Antibody mutations against a Kp4 domain protein

The target is a killer toxin Kp4 domain-containing protein from leotiomyceta.

Target sequence: MKPTTILTALALGLTTPLALAKNCNGSLHYCGRGLLNKGNYYDQIVTALSEKGQTVDDIHIHESLFYCKSNGDITFQSYCAAGCEGGGAGNSDYCG

Starting antibody Fv, with heavy (H:) and light (L:) chains each numbered sequentially: VH: EVTLKESGPALVKPTQTLTLTCTFSGFSLSTSGEGVGWIRQPPGKALEWLANIVSSDRKYYNPSLKNRLTISKDTSKNQVVLTMTNMDPVDTATYYCARLAGDEKAVWGQGTMVTVSS VL: DIQMTQSPSSLSASVGDRVTITCLASEDIDYRLAWYQQKPGKAPKLLIYAASYLASGVPSRFSGSGSGTDYTLTISSLQPEDFATYYCQQFTPRSVTFGGGTKVEIK

A model of the two together, with the target as the first chain:
Amino acid sequence: MKPTTILTALALGLTTPLALAKNCNGSLHYCGRGLLNKGNYYDQIVTALSEKGQTVDDIHIHESLFYCKSNGDITFQSYCAAGCEGGGAGNSDYCG
Amino acid sequence: EVTLKESGPALVKPTQTLTLTCTFSGFSLSTSGEGVGWIRQPPGKALEWLANIVSSDRKYYNPSLKNRLTISKDTSKNQVVLTMTNMDPVDTATYYCARLAGDEKAVWGQGTMVTVSS
Amino acid sequence: DIQMTQSPSSLSASVGDRVTITCLASEDIDYRLAWYQQKPGKAPKLLIYAASYLASGVPSRFSGSGSGTDYTLTISSLQPEDFATYYCQQFTPRSVTFGGGTKVEIK
């Protein structure tokens, strides 16, 4: 399912809280795909990509690697041209 | 611009080991998130993925062929090497290397034909 | 292991026809799908990436659609230069799977 569909549901659901939005774990790296599943990171991802001069499209949103700071905010690390892969629970994600 | 070129023998005898080299330019495997893959195509048949190597030196193989394949890279030379053991006439194909990408930056070499016969 | 079932395996059409080619994945591939065109003696050429994004220089008569397990390549008005074999490709760094190909012939 596209992230846009999730954001539309979020916008319509002001009276319905999203279940279990969580901050990312500080000091870990996350794929954009993983951050979107974890919480309300879409706008932060777009901002981080834009600030680093990256193309802002579905691929760069999903396939970029981000660093999670201790406060749960993210910073852009790199775009994974070959794809971004999940590291499993408790582990950082990585470029392919 | 990005280019890749395959090199190696055009003819291999059954049971021999095939060694192919991919030499590329326009990108580097020292850059995080980059990778190179190998694909083959028997005459008149579909494309078949063989192996990938990424900048971190992680290697991934087609499970049906993994016991015959080894992939490696020499980042300083912009080269990726594939070996395939125990060649058989059914392995006759055009072999391609390609830049791995999920976006429009995917680029293929022109391919090299490898014939396996006595 | 993800399987890609591409259909049809071949088709014949006239210049100007609308052509549709489908790929079914054995599991949800979340838009990690590309379409390639291959002419005899040449390497495959990227047409569509991430299911629906048109690669630079590719004519707008080509389009891709789909989600989940079902993906479609459409040529809205077939041209003589479009006879070729078309492949879908599921792609991750860990594995790559191609469809069986669709040979498009001009009547």

All structures and binding effects described here are computed predictions, and none has been measured.

Step 1. The H:Gly33 backbone hydrogen-bonds to target Ala81 and Ala82, and H:Tyr60 to the backbone of target Gly96. What does H:G33R + H:Y60V do?

Prediction: The design ranks far worse than the start, with no reliable placement on the target. Arginine may crowd the close backbone approach, and valine lacks tyrosine's reach, but their effects cannot be separated.

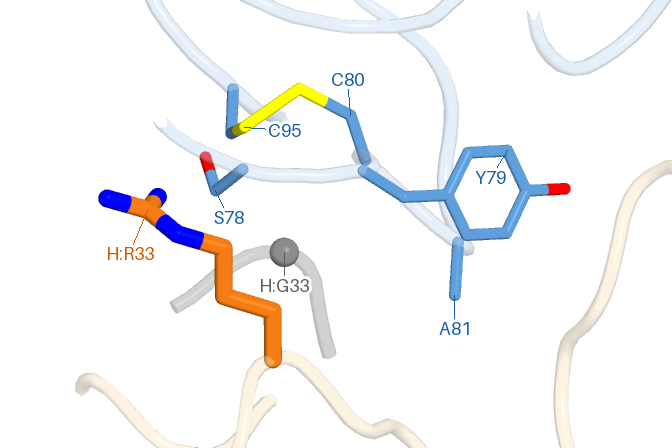
H:G33R is shown near target Tyr79, Cys80 and Ala81, with the old side chain gray, the new one orange and target residues blue. Throughout, dashed lines are the polar contacts of just the one model drawn; the description keeps to bonds found in a majority of the models.

Step 2. L:Arg32 forms salt bridges with target Glu63 and Glu85, bonds to the target Cys84 backbone, and lies against the like-charged target Arg33. How does L:R32Y fare?

Prediction: Predicted affinity decreases, and the binding geometry becomes uncertain. Pairing with the glutamates probably outweighs any repulsion between the arginines.

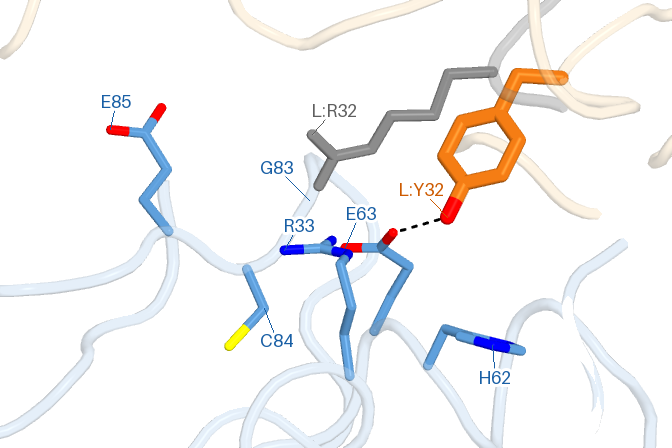
L:R32Y is shown with target Arg33, Glu63, Cys84 and Glu85.

Step 3. H:Tyr60 bonds to target Gly96, while H:Asp103 rests against target Tyr79 and hydrogen-bonds to it. What follows from H:Y60S + H:D103T?

Prediction: By the model, this variant is far less likely to bind, and no dependable complex emerges. Both replacements offer hydroxyls, but perhaps without the necessary reach or shape.

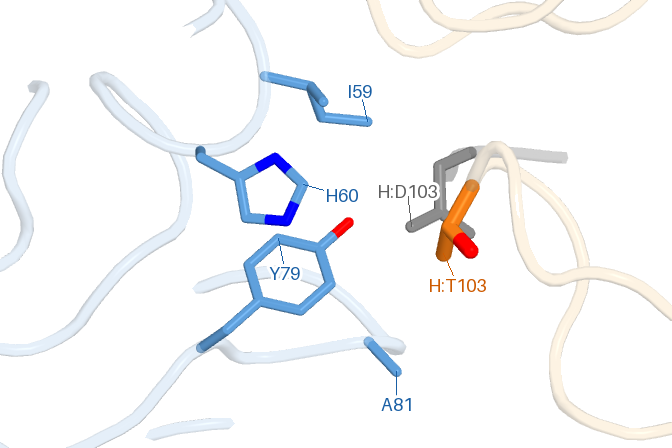
H:D103T is shown with target Ile59, His60 and Tyr79.

Step 4. L:Phe91, in CDR-L3, touches target Ala82. Does adding a hydroxyl through L:F91Y matter?

Prediction: The rank is about the same, so the start remains the running best. The tyrosine has no consistent target contact, while H:Asp103 gains one with target Ile59, possibly an even trade.

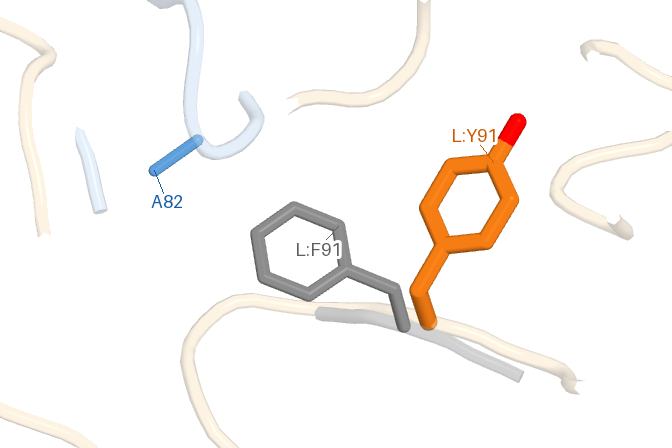
L:F91Y is shown beside target Ala82.

Step 5. H:D103R reverses the charge of the CDR-H3 aspartate that bonds to target Tyr79. What is the effect?

Prediction: Predicted affinity decreases sharply, leaving no trustworthy bound structure. A long, positive side chain probably fits poorly where the short aspartate sits.

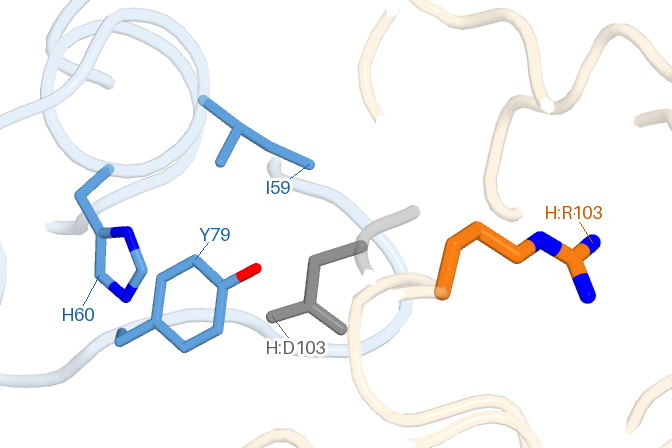
H:D103R is shown with target Ile59, His60 and Tyr79.

Step 6. H:Tyr60 reaches target Gly96, and L:Arg32 pairs with target Glu63 and Glu85. Where does H:Y60H + L:R32Y rank?

Prediction: It ranks far worse than the running best, with its contacts unresolved. Because L:R32Y alone costs less, the histidine appears to add a penalty.

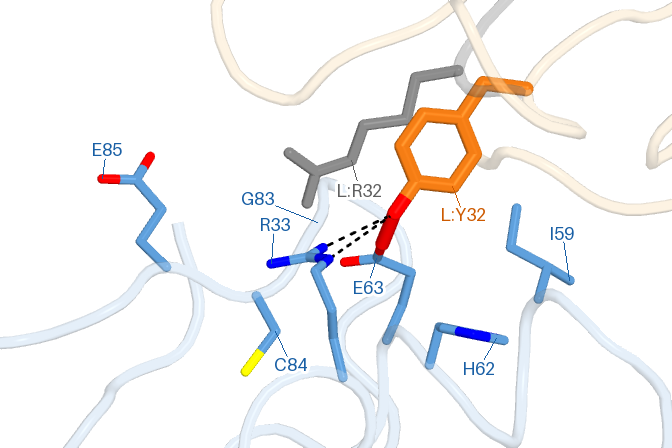
L:R32Y is shown among target Arg33, His62, Glu63 and Glu85.

Step 7. H:D103V puts a branched, nonpolar side chain in place of the aspartate contacting target Tyr79. What happens?

Prediction: The model finds binding much less likely and settles on no clear arrangement. Similar size evidently does not replace aspartate's particular shape and polarity.

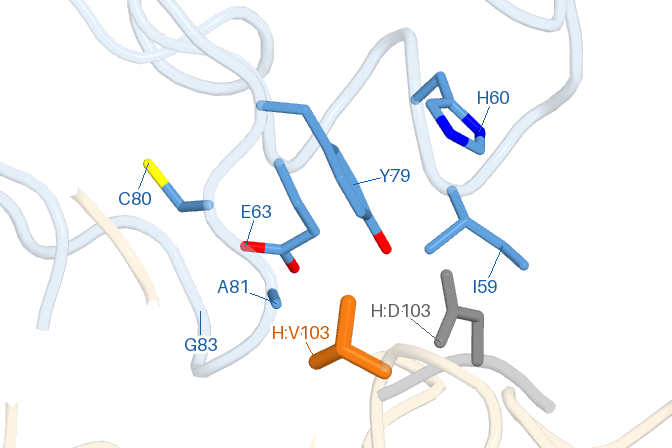
H:D103V is shown with target Ile59, Tyr79 and Ala81.

Step 8. H:Gly102 bonds backbone to backbone with target Ala81, and L:Asp30 forms a salt bridge with target Arg33. What does H:G102E + L:D30G bring?

Prediction: The pair ranks far worse and cannot be placed reliably. Glycine cannot keep the salt bridge, and the new glutamate may repel nearby target Glu63. Either could be responsible.

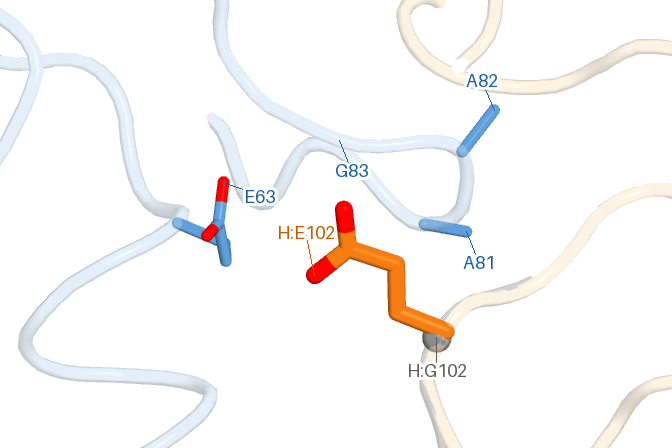
H:G102E is shown with target Glu63, Ala81, Ala82 and Gly83.

Step 9. H:Glu34, in CDR-H1, only grazes target Ala81 and Ala82. How does H:E34S compare?

Prediction: Predicted affinity is essentially unchanged, and the mutation is not kept. Serine makes no lasting contact. L:Tyr53 settles against target Asp58, while H:Tyr60 loses its bond to target Gly96 and H:Leu100 leaves target Ala82, suggesting that those contacts are dispensable.

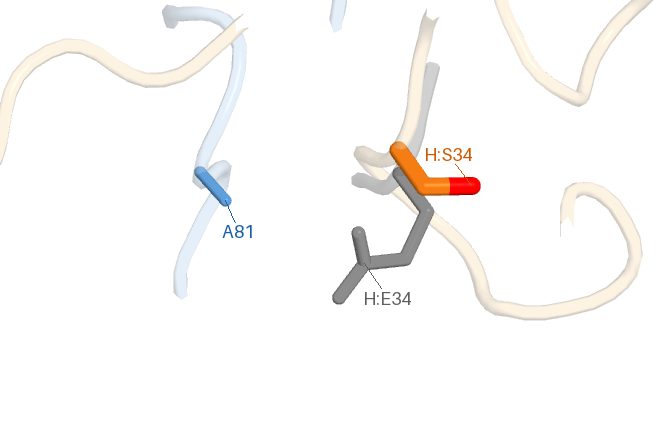
H:E34S is shown beside target Ala81.

Step 10. L:Arg94 lies against target Glu85 and forms a salt bridge with it. What does L:R94K change?

Prediction: The design ranks about level, and the running best stays. Lysine still touches target Glu85 but forms no salt bridge, so that pairing probably contributes little.

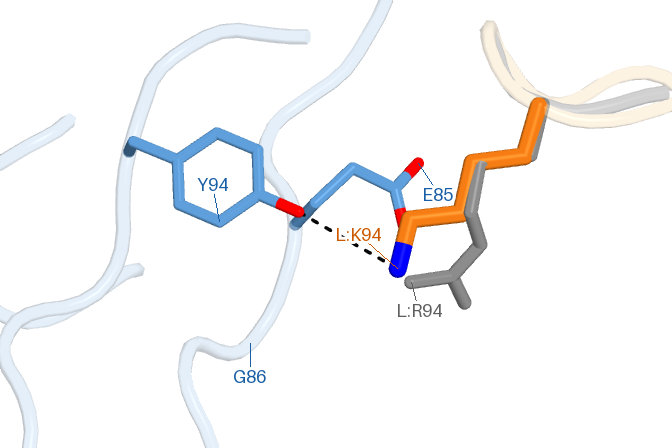
L:R94K is shown with target Glu85 and Tyr94.

Step 11. H:Val54, in CDR-H2, contacts Gly96 at the end of the target chain. What happens with H:V54Y?

Prediction: Predicted affinity increases greatly, making this the running best. Tyrosine touches target Ala82 as well as Gly96, so its ring probably fills space that valine leaves open. The gain comes although H:Gly33 and H:Tyr60 lose their bonds to target Ala81 and Gly96, respectively, and H:Leu100 parts from target Ala82.

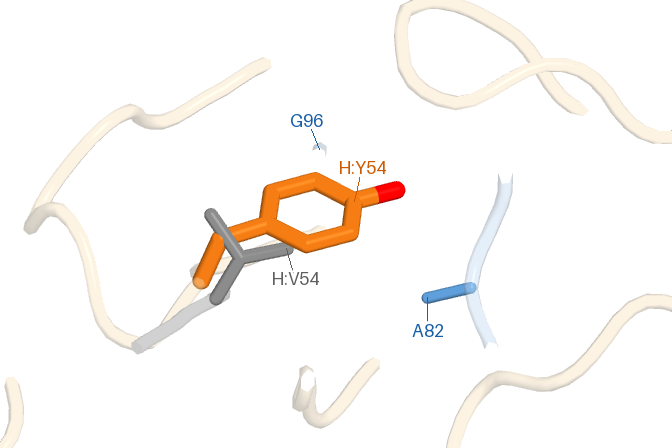
H:V54Y is shown with target Ala82 and Gly96.

Step 12. With H:Tyr54 carried forward, H:Arg58 lies against target Tyr94. How does H:R58N fare?

Prediction: It ranks worse. Asparagine hydrogen-bonds to the target Gly96 backbone instead, which apparently does not repay the loss of a long side chain against the aromatic residue.

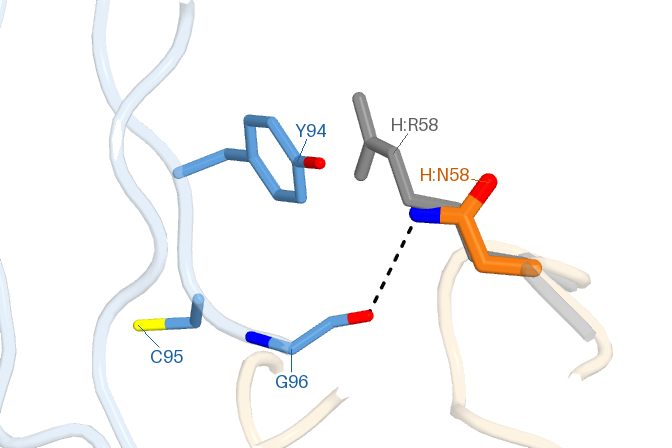
H:R58N is shown with target Tyr94, Cys95 and Gly96.

Step 13. L:Tyr53 hydrogen-bonds to the side chain and backbone of target Asp58, while L:Pro93 nestles against target Gly83, Glu85 and Gly96. What follows from L:Y53F + L:P93K?

Prediction: Binding is far less likely, by the model, and no convincing complex forms. Phenylalanine lacks the bonding hydroxyl, and lysine may disturb a snug loop shaped by proline. Neither mutation is tested alone.

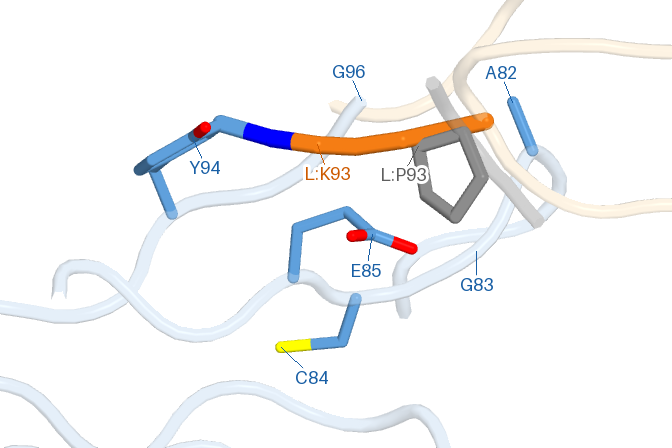
L:P93K is shown with target Gly83, Glu85 and Gly96.

Step 14. H:Tyr54 spans target Ala82 and Gly96, and H:Arg58 meets target Tyr94. Where does H:Y54L + H:R58N rank?

Prediction: It ranks far worse, with no well-defined binding position. The drop exceeds that of H:R58N alone, suggesting that leucine cannot stand in for the broad, flat ring.

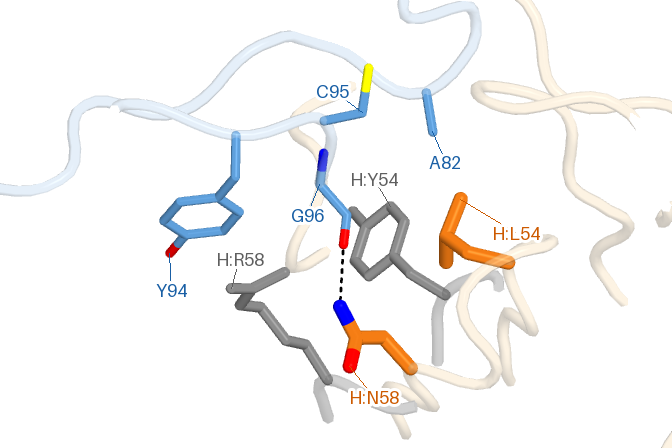
H:Y54L + H:R58N is shown with target Ala82, Tyr94 and Gly96.

Step 15. H:Ser32 only brushes target Ser78, Tyr79 and Cys95, and H:Gly102 makes its backbone bond to target Ala81. What does H:S32I + H:G102L do?

Prediction: The design ranks better and becomes the running best. H:Ile32 rests on target Cys95, while H:Leu102 keeps the backbone bond and covers target Glu63, Ala82 and Gly83. L:Tyr31 gains hydrogen bonds to target Arg33 and Glu63, as L:Arg32 eases off target Arg33 and L:Tyr53 loses a bond to target Asp58. Added nonpolar packing plausibly helps, though neither mutation can be credited separately.

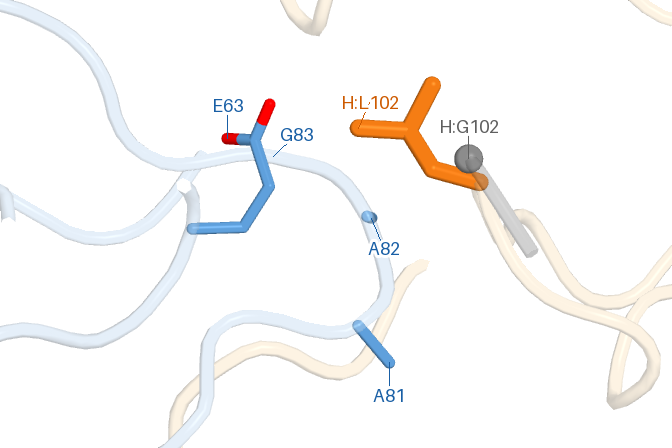
H:G102L is shown with target Glu63, Ala81, Ala82 and Gly83.

Step 16. In this running best, H:Tyr54 touches target Ala82 and Gly96, while L:Tyr31 bonds to target Arg33 and Glu63 and leans on target His62 and Glu63. What about H:Y54V + L:Y31W?

Prediction: Predicted affinity decreases. Valine reaches only target Gly96, and tryptophan finds no stable partner, although hydrogen bonds from H:Gly33, H:Tyr60 and L:Tyr53 return. Step 11 suggests that losing H:Tyr54 is costly, while tryptophan's own effect remains unclear.

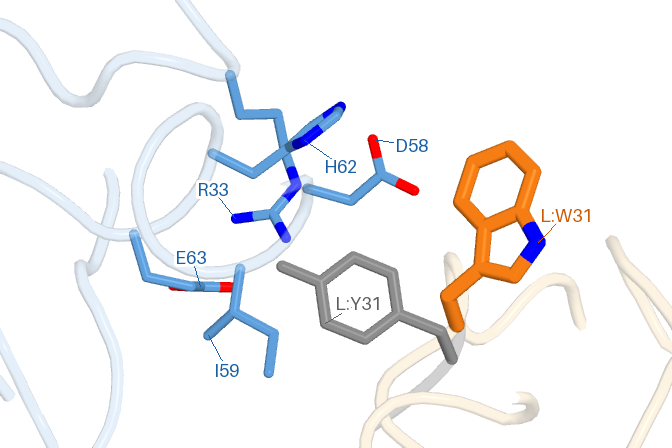
L:Y31W is shown with target Arg33, His62 and Glu63.

Step 17. H:Asp103 still touches and bonds to target Tyr79. What happens when H:D103E lengthens the side chain but keeps its charge?

Prediction: The variant ranks far worse. Glutamate makes the same contacts with target Tyr79, so they do not explain the drop.

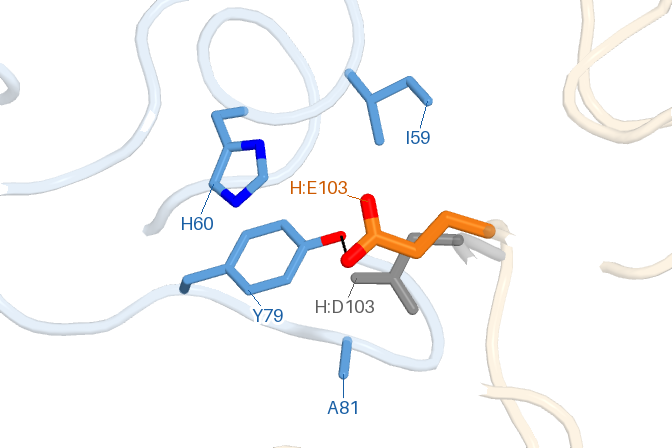
H:D103E is shown with target Ile59, His60 and Tyr79.

The overall best carries H:S32I + H:V54Y + H:G102L, ranks far better than the start and has a confidently modelled interface.

Its sequence is: VH: EVTLKESGPALVKPTQTLTLTCTFSGFSLSTIGEGVGWIRQPPGKALEWLANIYSSDRKYYNPSLKNRLTISKDTSKNQVVLTMTNMDPVDTATYYCARLALDEKAVWGQGTMVTVSS VL: DIQMTQSPSSLSASVGDRVTITCLASEDIDYRLAWYQQKPGKAPKLLIYAASYLASGVPSRFSGSGSGTDYTLTISSLQPEDFATYYCQQFTPRSVTFGGGTKVEIK

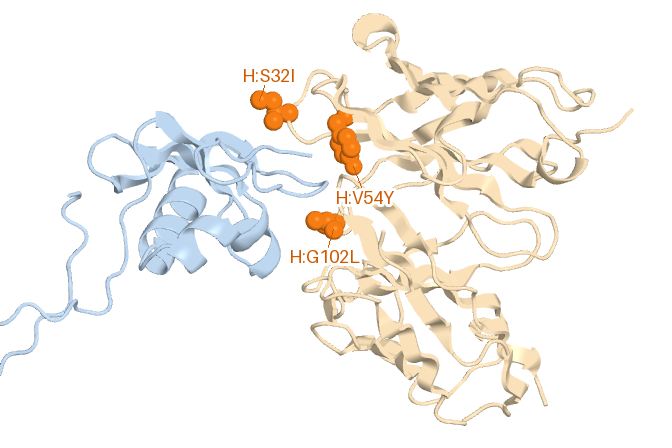
The final complex is shown with the target pale blue, the antibody pale orange and the side chains that differ from the start as orange spheres.

Against this target, the predictions most clearly favor tyrosine at H:54, spanning target Ala82 and Gly96, and aspartate at H:103, bonded to target Tyr79. They also favor arginine at L:32 for target Glu63 and Glu85, and arginine at H:58 against target Tyr94. Nonpolar H:Ile32 and H:Leu102 are favored as a pair, covering target Cys95 and the target loop around Ala82. Acidic L:Asp30, aromatic L:Tyr31 and L:Tyr53, and compact L:Pro93 seem worth keeping, though the evidence comes only from combined mutations.

The predictions tolerate serine at H:34, tyrosine at L:91 and lysine at L:94. They argue against valine or leucine at H:54, asparagine at H:58 and tyrosine at L:32, and, less certainly, against an acid at H:102 or replacing H:Tyr60. Every replacement tried for H:Asp103 is disfavored, even glutamate.